Student: The target is ribosomal-protein-alanine acetyltransferase from Thermoplasmata, with this sequence: MAVVVARRFKKDDFFPVMKLIYKIFPERYDPFLIINLSEVFSDGFIVAEENNKIVGFIIGVKTSEETARILLLGVEEKHRDKGVGSLLLNRFIREMILNGSRYVQLEVRMGNKKAINFYKKHGFHITQILPRLYRNGEDGYLMERRL

The starting design is a 78-residue minibinder: MRRITRREQKERLRALLERLIAETRRKIEREGPTRRTVEMLRVLLALRAVLAADSPDDDPDVSTVIEGLIELMRRREQ

A model of the two together, with the target as the first chain:
Amino acid sequence: MAVVVARRFKKDDFFPVMKLIYKIFPERYDPFLIINLSEVFSDGFIVAEENNKIVGFIIGVKTSEETARILLLGVEEKHRDKGVGSLLLNRFIREMILNGSRYVQLEVRMGNKKAINFYKKHGFHITQILPRLYRNGEDGYLMERRL
Amino acid sequence: MRRITRREQKERLRALLERLIAETRRKIEREGPTRRTVEMLRVLLALRAVLAADSPDDDPDVSTVIEGLIELMRRREQ
Repeated sequence: MAVVVARRFKKDDFFPVMKLIYKIFPERYDPFLIINLSEVFSDGFIVAEENNKIVGFIIGVKTSEETARILLLGVEEKHRDKGVGSLLLNRFIREMILNGSRYVQLEVRMGNKKAINFYKKHGFHITQILPRLYRNGEDGYLMERRL
Repeated sequence: MRRITRREQKERLRALLERLIAETRRKIEREGPTRRTVEMLRVLLALRAVLAADSPDDDPDVSTVIEGLIELMRRREQ
């Protein structure tokens, strides 16, 4: 029986992670920006691995001494609803606690009810409406968890 | 577990900005300027200037640059 393990991102994970990002998110993220951020914020770049295959990732950074922000969280379709997202999030939160963060924040589309509910189950709360955050004019929520 | 100081983070961010600036300039030279590469270069140069200022408080400079990089990551054209 295969085991999914969360671990820090390594450079060899770059192409598999970028491929998964492009499958999951409609936005075209700059690969050079992502790889370079991973060198500065290595404790916030975590992958989920099963049988040497990347099946999910979480990317986040510290925005201040007390606050971290989740930028992207994705799980491949076949592995959704099997606890991989929670594994990634819990590992990220542990890293941020050890790195001195007291808060974790994220931004999410108002219409993304699945993501909102997922984060609520993990202790996040909506704290602010972010008007016209997305290019299509859709508002977003700022969600936050105190650590 | 090892924690990175804000000064160490500032130095790493400075090195990162130089790599991104150099790559963006190489793209412009090879392929010509686009709206995306011109905007990226402009923002990166502004962020470098924030870190180049001799500020006695490293935390606001670092936070400003981090927020700028997050904004660049979110800006997608096409």

How does it sit on the target?

Tutor: Every structure and effect we discuss rests on computational prediction, not measurement. The binder mainly uses its first and third helices. On helix 1, Arg12, Leu16, Arg19, Leu20 and Glu23 follow a helical stretch of the target from Phe32 to Val40. On helix 3, Ile66, Leu69, Ile70 and Met73 cover a largely hydrophobic patch that includes the target's Leu37, Phe41, Val61 and Leu71. Alongside, binder Glu67 and Arg74 form salt bridges with target Arg69 and Glu107, respectively.

Student: Call the best design so far the incumbent, with each mutation made on that binder. What does E23V do?

Tutor: It ranks worse than the start. Valine still rests against target Phe32, as Glu23 does, but binder Met73 loses touch with target Leu33, while binder Arg3 gains a backbone hydrogen bond. Valine's lower helix propensity may be the cost, though the local contacts don't settle it.

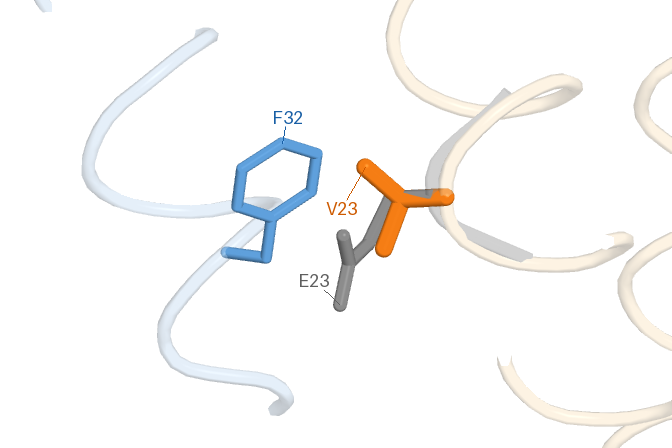
E23V beside target Phe32, with the old side chain in gray, the new one in orange and the target in blue. Each close-up shows one of several predicted models, with close polar atoms joined by dashes; the text follows the consensus of the predictions, so the two can differ.

Student: What about E67Q, on helix 3?

Tutor: That is a predicted loss. Glutamine keeps roughly the shape of Glu67 without its charge, so the salt bridge to target Arg69 gives way to a glancing contact. Binder Ser63 also loses its hydrogen bond to the backbone of target Thr63. New contacts elsewhere apparently don't compensate.

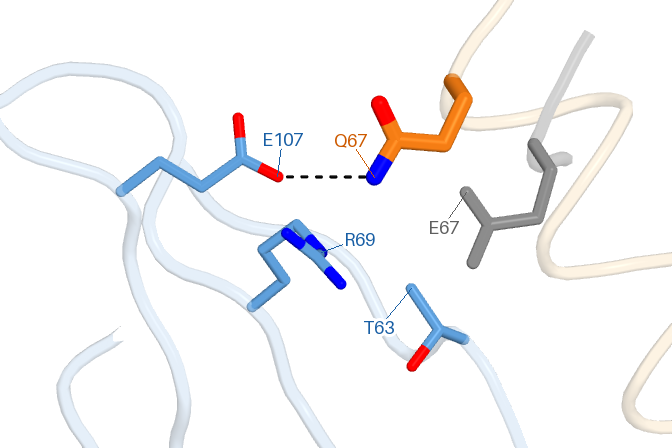
E67Q with target Thr63, Arg69 and Glu107.

Student: And L16H, on helix 1?

Tutor: It is expected to hurt. Leu16 lies against target Asn36 and Val40. Histidine keeps both and adds hydrogen bonds to target Asn36 and Glu39. Those bonds may not repay the cost of taking a bulky polar ring out of water and fitting it between helices.

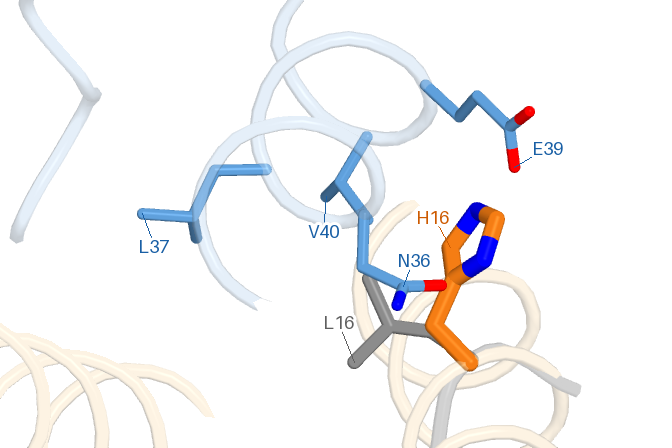
L16H among target Asn36, Leu37, Glu39 and Val40.

Student: How does I70V compare?

Tutor: It ranks worse, so the start remains the incumbent. Ile70 on helix 3 reaches both Val61 and Leu71 on the target's strands. Valine, one carbon smaller, reaches only Leu71, which suggests that it leaves this hydrophobic patch underfilled.

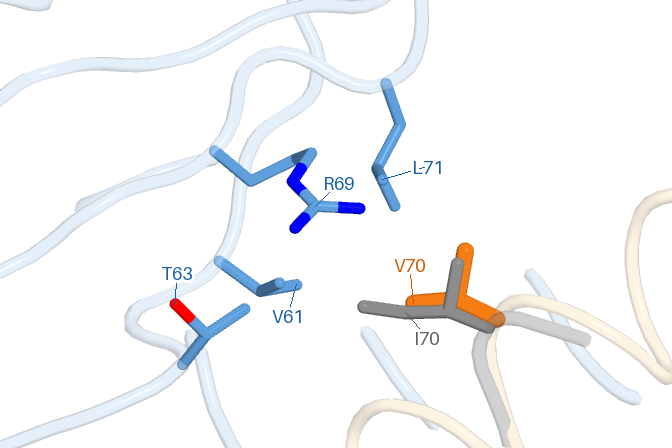
I70V facing target Val61, Thr63, Arg69 and Leu71.

Student: What happens with L16A?

Tutor: It brings a predicted gain and becomes the incumbent. Alanine keeps leucine's contact with target Asn36 and gives up the one with Val40, so added contacts don't explain it. Perhaps a small, helix-favoring side chain lets the two helices fit together more comfortably.

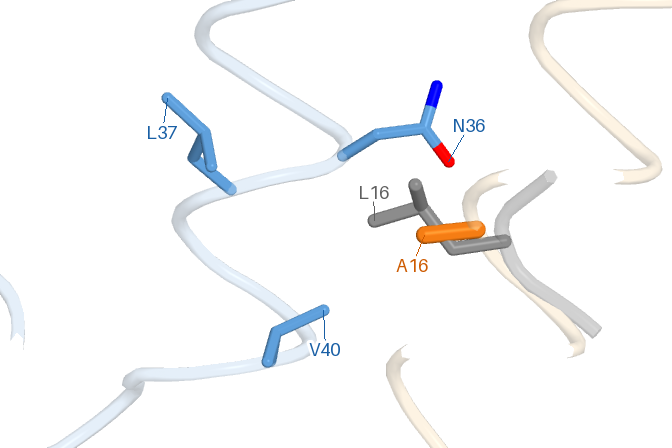
L16A near target Asn36, Leu37 and Val40.

Student: With Ala16 carried forward, what does R76F do?

Tutor: The design ranks about the same, and the incumbent stays. Arg76, in the binder's tail, only brushes target Glu27, Arg28 and Arg135 here. Phenylalanine merely grazes Arg28, so the ring seems to find little surface to cover.

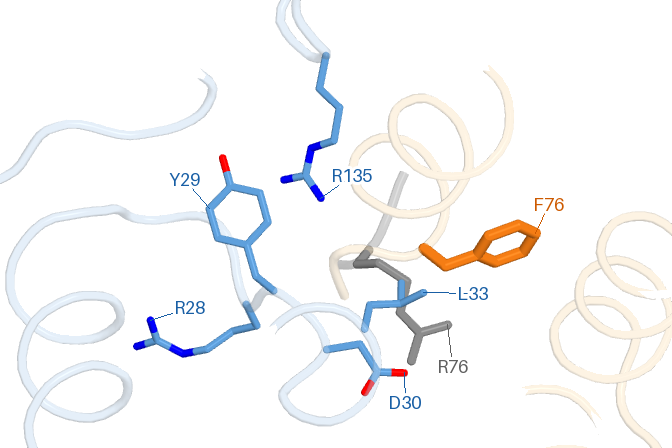
R76F with target Arg28, Tyr29, Asp30, Leu33 and Arg135.

Student: And A16N?

Tutor: That is a large predicted loss. Asparagine touches target Val40 as well as Asn36, while binder Arg19 no longer lies snugly against Asn36. A larger polar group probably crowds this spot, and asparagine is also much less suited to a helix than alanine.

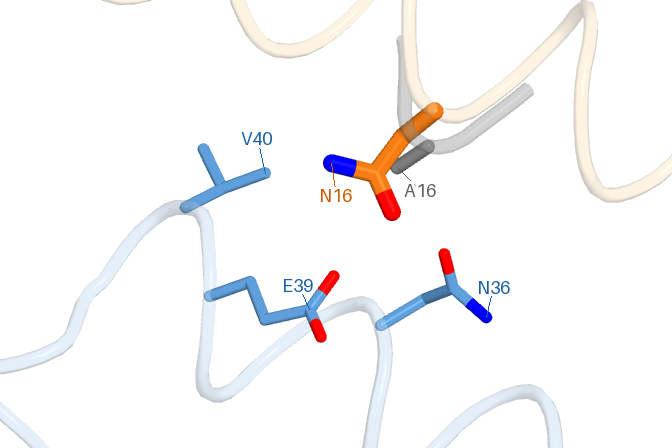
A16N beside target Asn36, Glu39 and Val40.

Student: What about R19N, a turn further along?

Tutor: There is essentially no predicted change, so Arg19 stays. Asparagine preserves the hydrogen bond to target Asn36 but loses arginine's packing there and its salt bridge with target Glu39. That bridge appears dispensable, perhaps because water competes well for both charges.

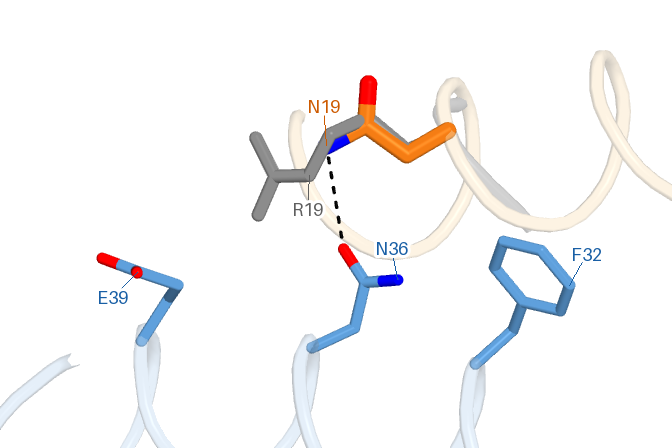
R19N with target Phe32, Asn36 and Glu39.

Student: How does M1F fare?

Tutor: It is expected neither to help nor to hurt, and isn't kept. The binder's Met1 only skims target Leu98, and phenylalanine finds no lasting partner. A chain end is often too mobile to make use of a bigger hydrophobic group.

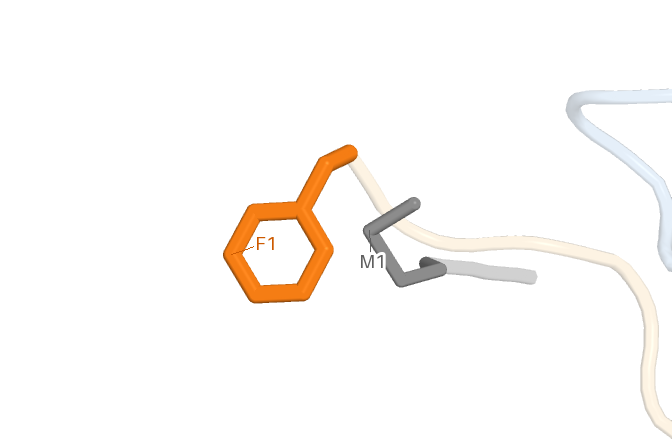
M1F, with the old binder laid onto the new pose and no target residue near enough to draw.

Student: And Q9V, early in helix 1?

Tutor: It ranks level with the incumbent, which stands. Glutamine and valine both lean on target Phe41, so that contact doesn't seem to need the amide. Elsewhere, binder Arg12 gains a hydrogen bond to the backbone of target Val40, while binder Arg6 loses a salt bridge with target Glu65.

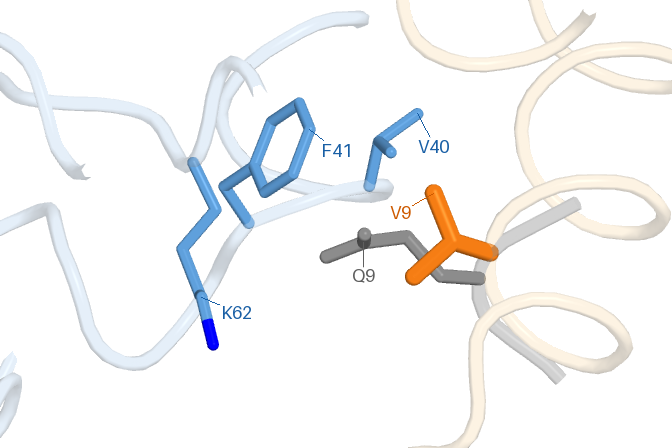
Q9V near target Val40, Phe41 and Lys62.

Student: What does I70N do?

Tutor: It is predicted to destabilize the complex severely. In the incumbent, Ile70 sits against target Leu71. With asparagine the binder can't be placed reliably, so there are no new contacts to interpret. The likely problem is a polar amide facing a hydrophobic surface that can't satisfy its hydrogen bonds.

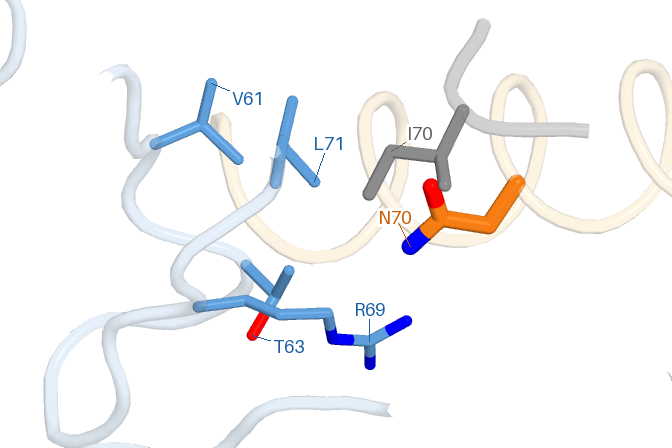
I70N laid onto the earlier design's pose, with target Val61, Thr63, Arg69 and Leu71.

Student: What about I66V, a turn earlier on helix 3?

Tutor: This design ranks better and takes over as incumbent. Valine keeps isoleucine's contacts with target Phe41 and Thr63 and adds Val61. Binder Asp59 also settles against target Ser64 and Glu65, hydrogen bonding to the latter's backbone, although binder Arg6 loses its salt bridge to Glu65. The smaller side chain may let helix 3 seat more closely.

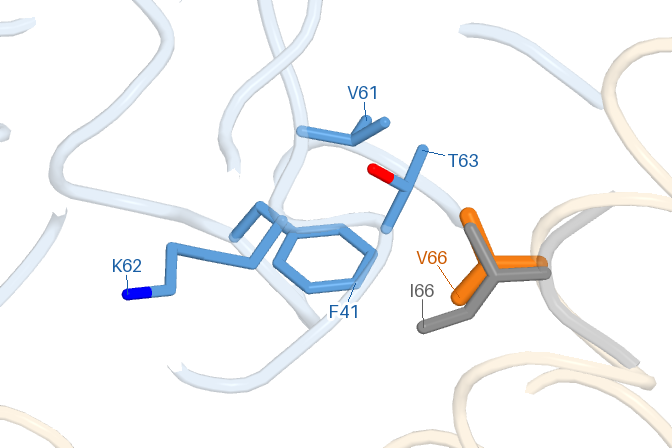
I66V among target Phe41, Val61, Lys62 and Thr63.

Student: With Ala16 and Val66 both in the binder, how does E77A do?

Tutor: It gives neither a predicted gain nor a loss, so Glu77 remains. This tail residue has only a faint contact with target Arg135, and alanine has none that persists. There seems to be little to lose.

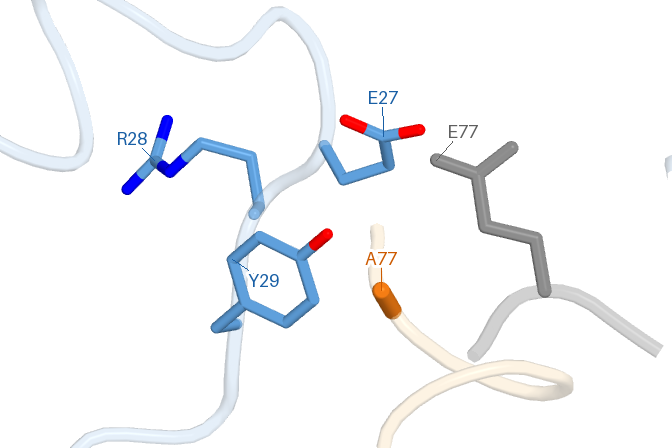
E77A, with the old binder laid onto the new pose, near target Glu27, Arg28 and Tyr29.

Student: And R76L next door?

Tutor: The ranking hardly moves, and the incumbent holds. Arg76 now has a salt bridge with target Glu27, whereas leucine makes no stable contact. Binder Glu77 comes to rest against Glu27 instead. Together with R76F, this suggests that the arginine contributes little.

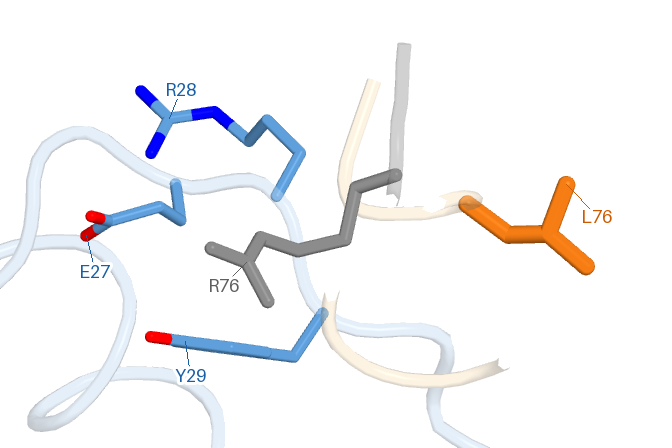
R76L beside target Glu27, Arg28 and Tyr29.

Student: What happens with A16H?

Tutor: It ranks far worse. Histidine lies against target Glu39 and Val40 in place of alanine's partner, Asn36. Its neighbors suffer too: binder Arg19 loses its hydrogen bond and packing with Asn36, and binder Leu20 leaves target Phe32. Bulk here plausibly disturbs the fit further along helix 1.

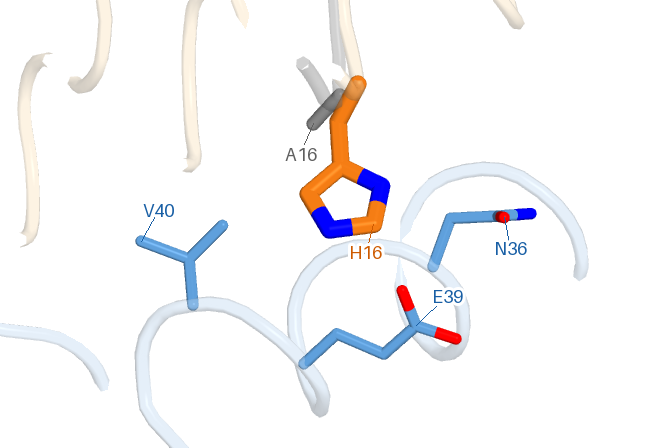
A16H facing target Asn36, Glu39 and Val40.

Student: How does R19N do on this incumbent?

Tutor: Again it ranks about the same and isn't adopted. The hydrogen bond to target Asn36 survives, while the packing there and the Glu39 salt bridge go. Seeing this with either residue at binder position 66 strengthens the inference that the bridge is optional.

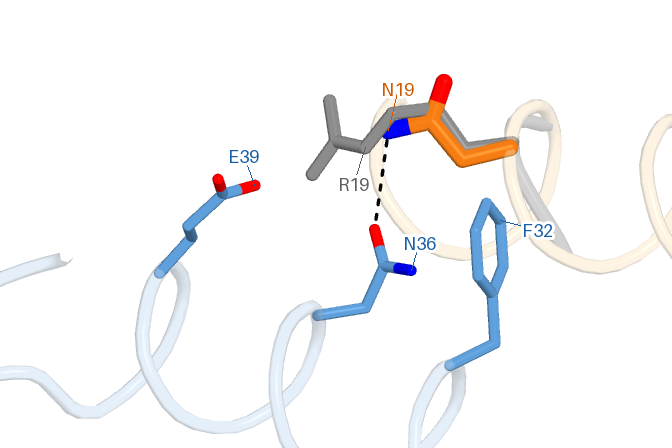
R19N in the Val66 binder, with target Phe32, Asn36 and Glu39.

Student: What about R6E, at the start of helix 1?

Tutor: It is expected to hurt badly. Arg6 hydrogen bonds to the backbone of target Lys62 and lies along Ser64 and Glu65. Glutamate loses these contacts and puts a negative charge near Glu65. The binder shifts, and its Arg3, Arg12 and Asp59 lose contacts too. Repulsion and the missing hydrogen bond probably both contribute, but this mutation can't separate them.

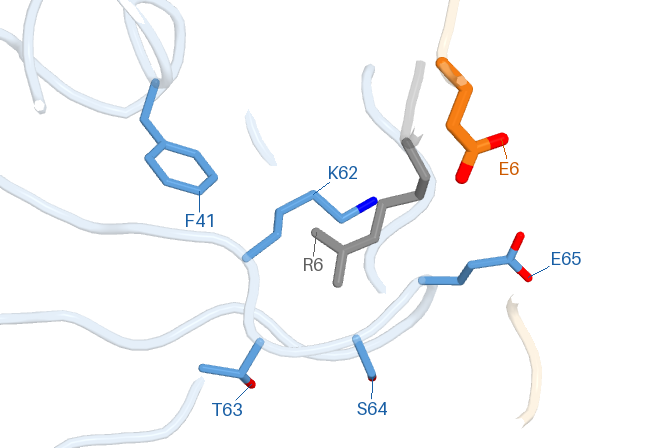
R6E with target Phe41, Lys62, Thr63, Ser64 and Glu65.

Student: And I4K?

Tutor: It is predicted to leave the complex about as stable, so Ile4 stays. From the binder's opening loop, isoleucine only grazes target Ser42 and Asp43, and lysine is just as loosely associated with target Val40 and Asn99. Binder Arg3 loses its contact with Asn99 at no evident cost.

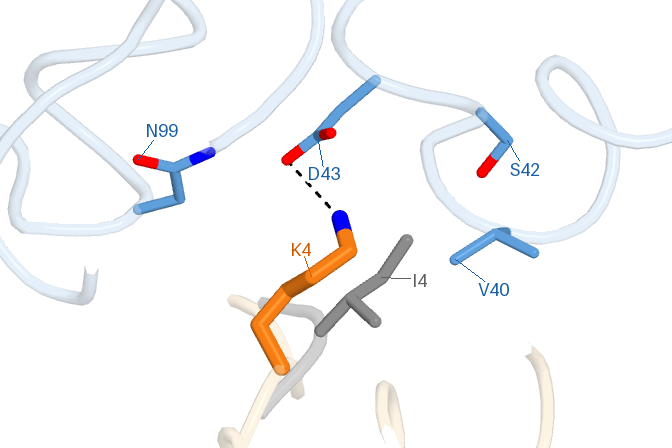
I4K near target Val40, Ser42, Asp43 and Asn99.

Student: What does V66S do?

Tutor: The predicted loss is large. Val66 nestles among target Phe41, Val61 and Thr63, whereas the serine design has no dependable bound arrangement. Serine is probably too small and polar for this patch. Trimming isoleucine to valine preserves a branched hydrocarbon surface, and going on to serine removes it.

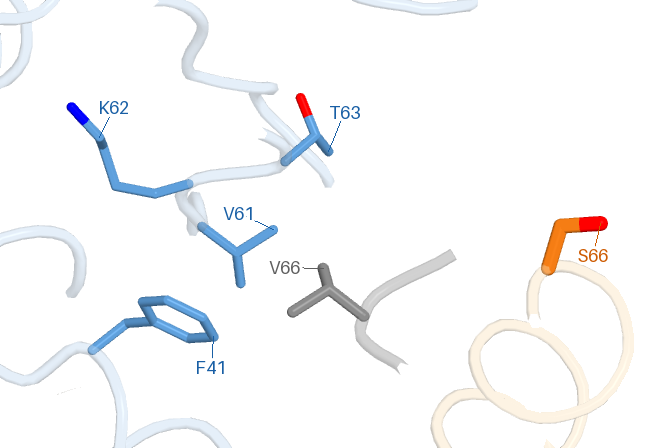
V66S laid onto the earlier design's pose, with target Phe41, Val61, Lys62 and Thr63.

Student: Which design ranks best overall?

Tutor: L16A+I66V, which ranks far better than the start and has a confidently predicted interface. Its sequence is: MRRITRREQKERLRAALERLIAETRRKIEREGPTRRTVEMLRVLLALRAVLAADSPDDDPDVSTVVEGLIELMRRREQ

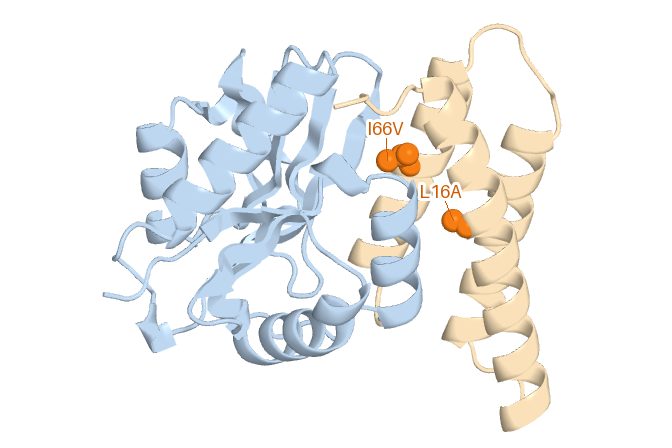
The whole final complex, with the target pale blue, the binder pale orange and the side chains of L16A+I66V as orange spheres.

Student: So what does this target want from a binder?

Tutor: The predictions favor carefully sized hydrophobic side chains on helix 3, facing the target's Phe41, Val61 and Leu71. Among the residues tried, that means valine at binder position 66 and isoleucine at 70: the same trimming has opposite effects a turn apart. On helix 1 they favor alanine at 16, opposite target Asn36. Binder Leu20 and Met73 add hydrophobic contacts, and Arg74 pairs with target Glu107, though no mutation tests these.

Around that core, they favor keeping binder Arg6 by the backbone of target Lys62, Glu67 paired with target Arg69, and glutamate over valine at 23. Binder positions 1, 4, 9, 19, 76 and 77 tolerate the substitutions tried, even where a salt bridge disappears. The predictions argue most strongly against polar residues at 66 or 70, larger polar residues at 16, and a negative charge at 6 beside the target's Glu65.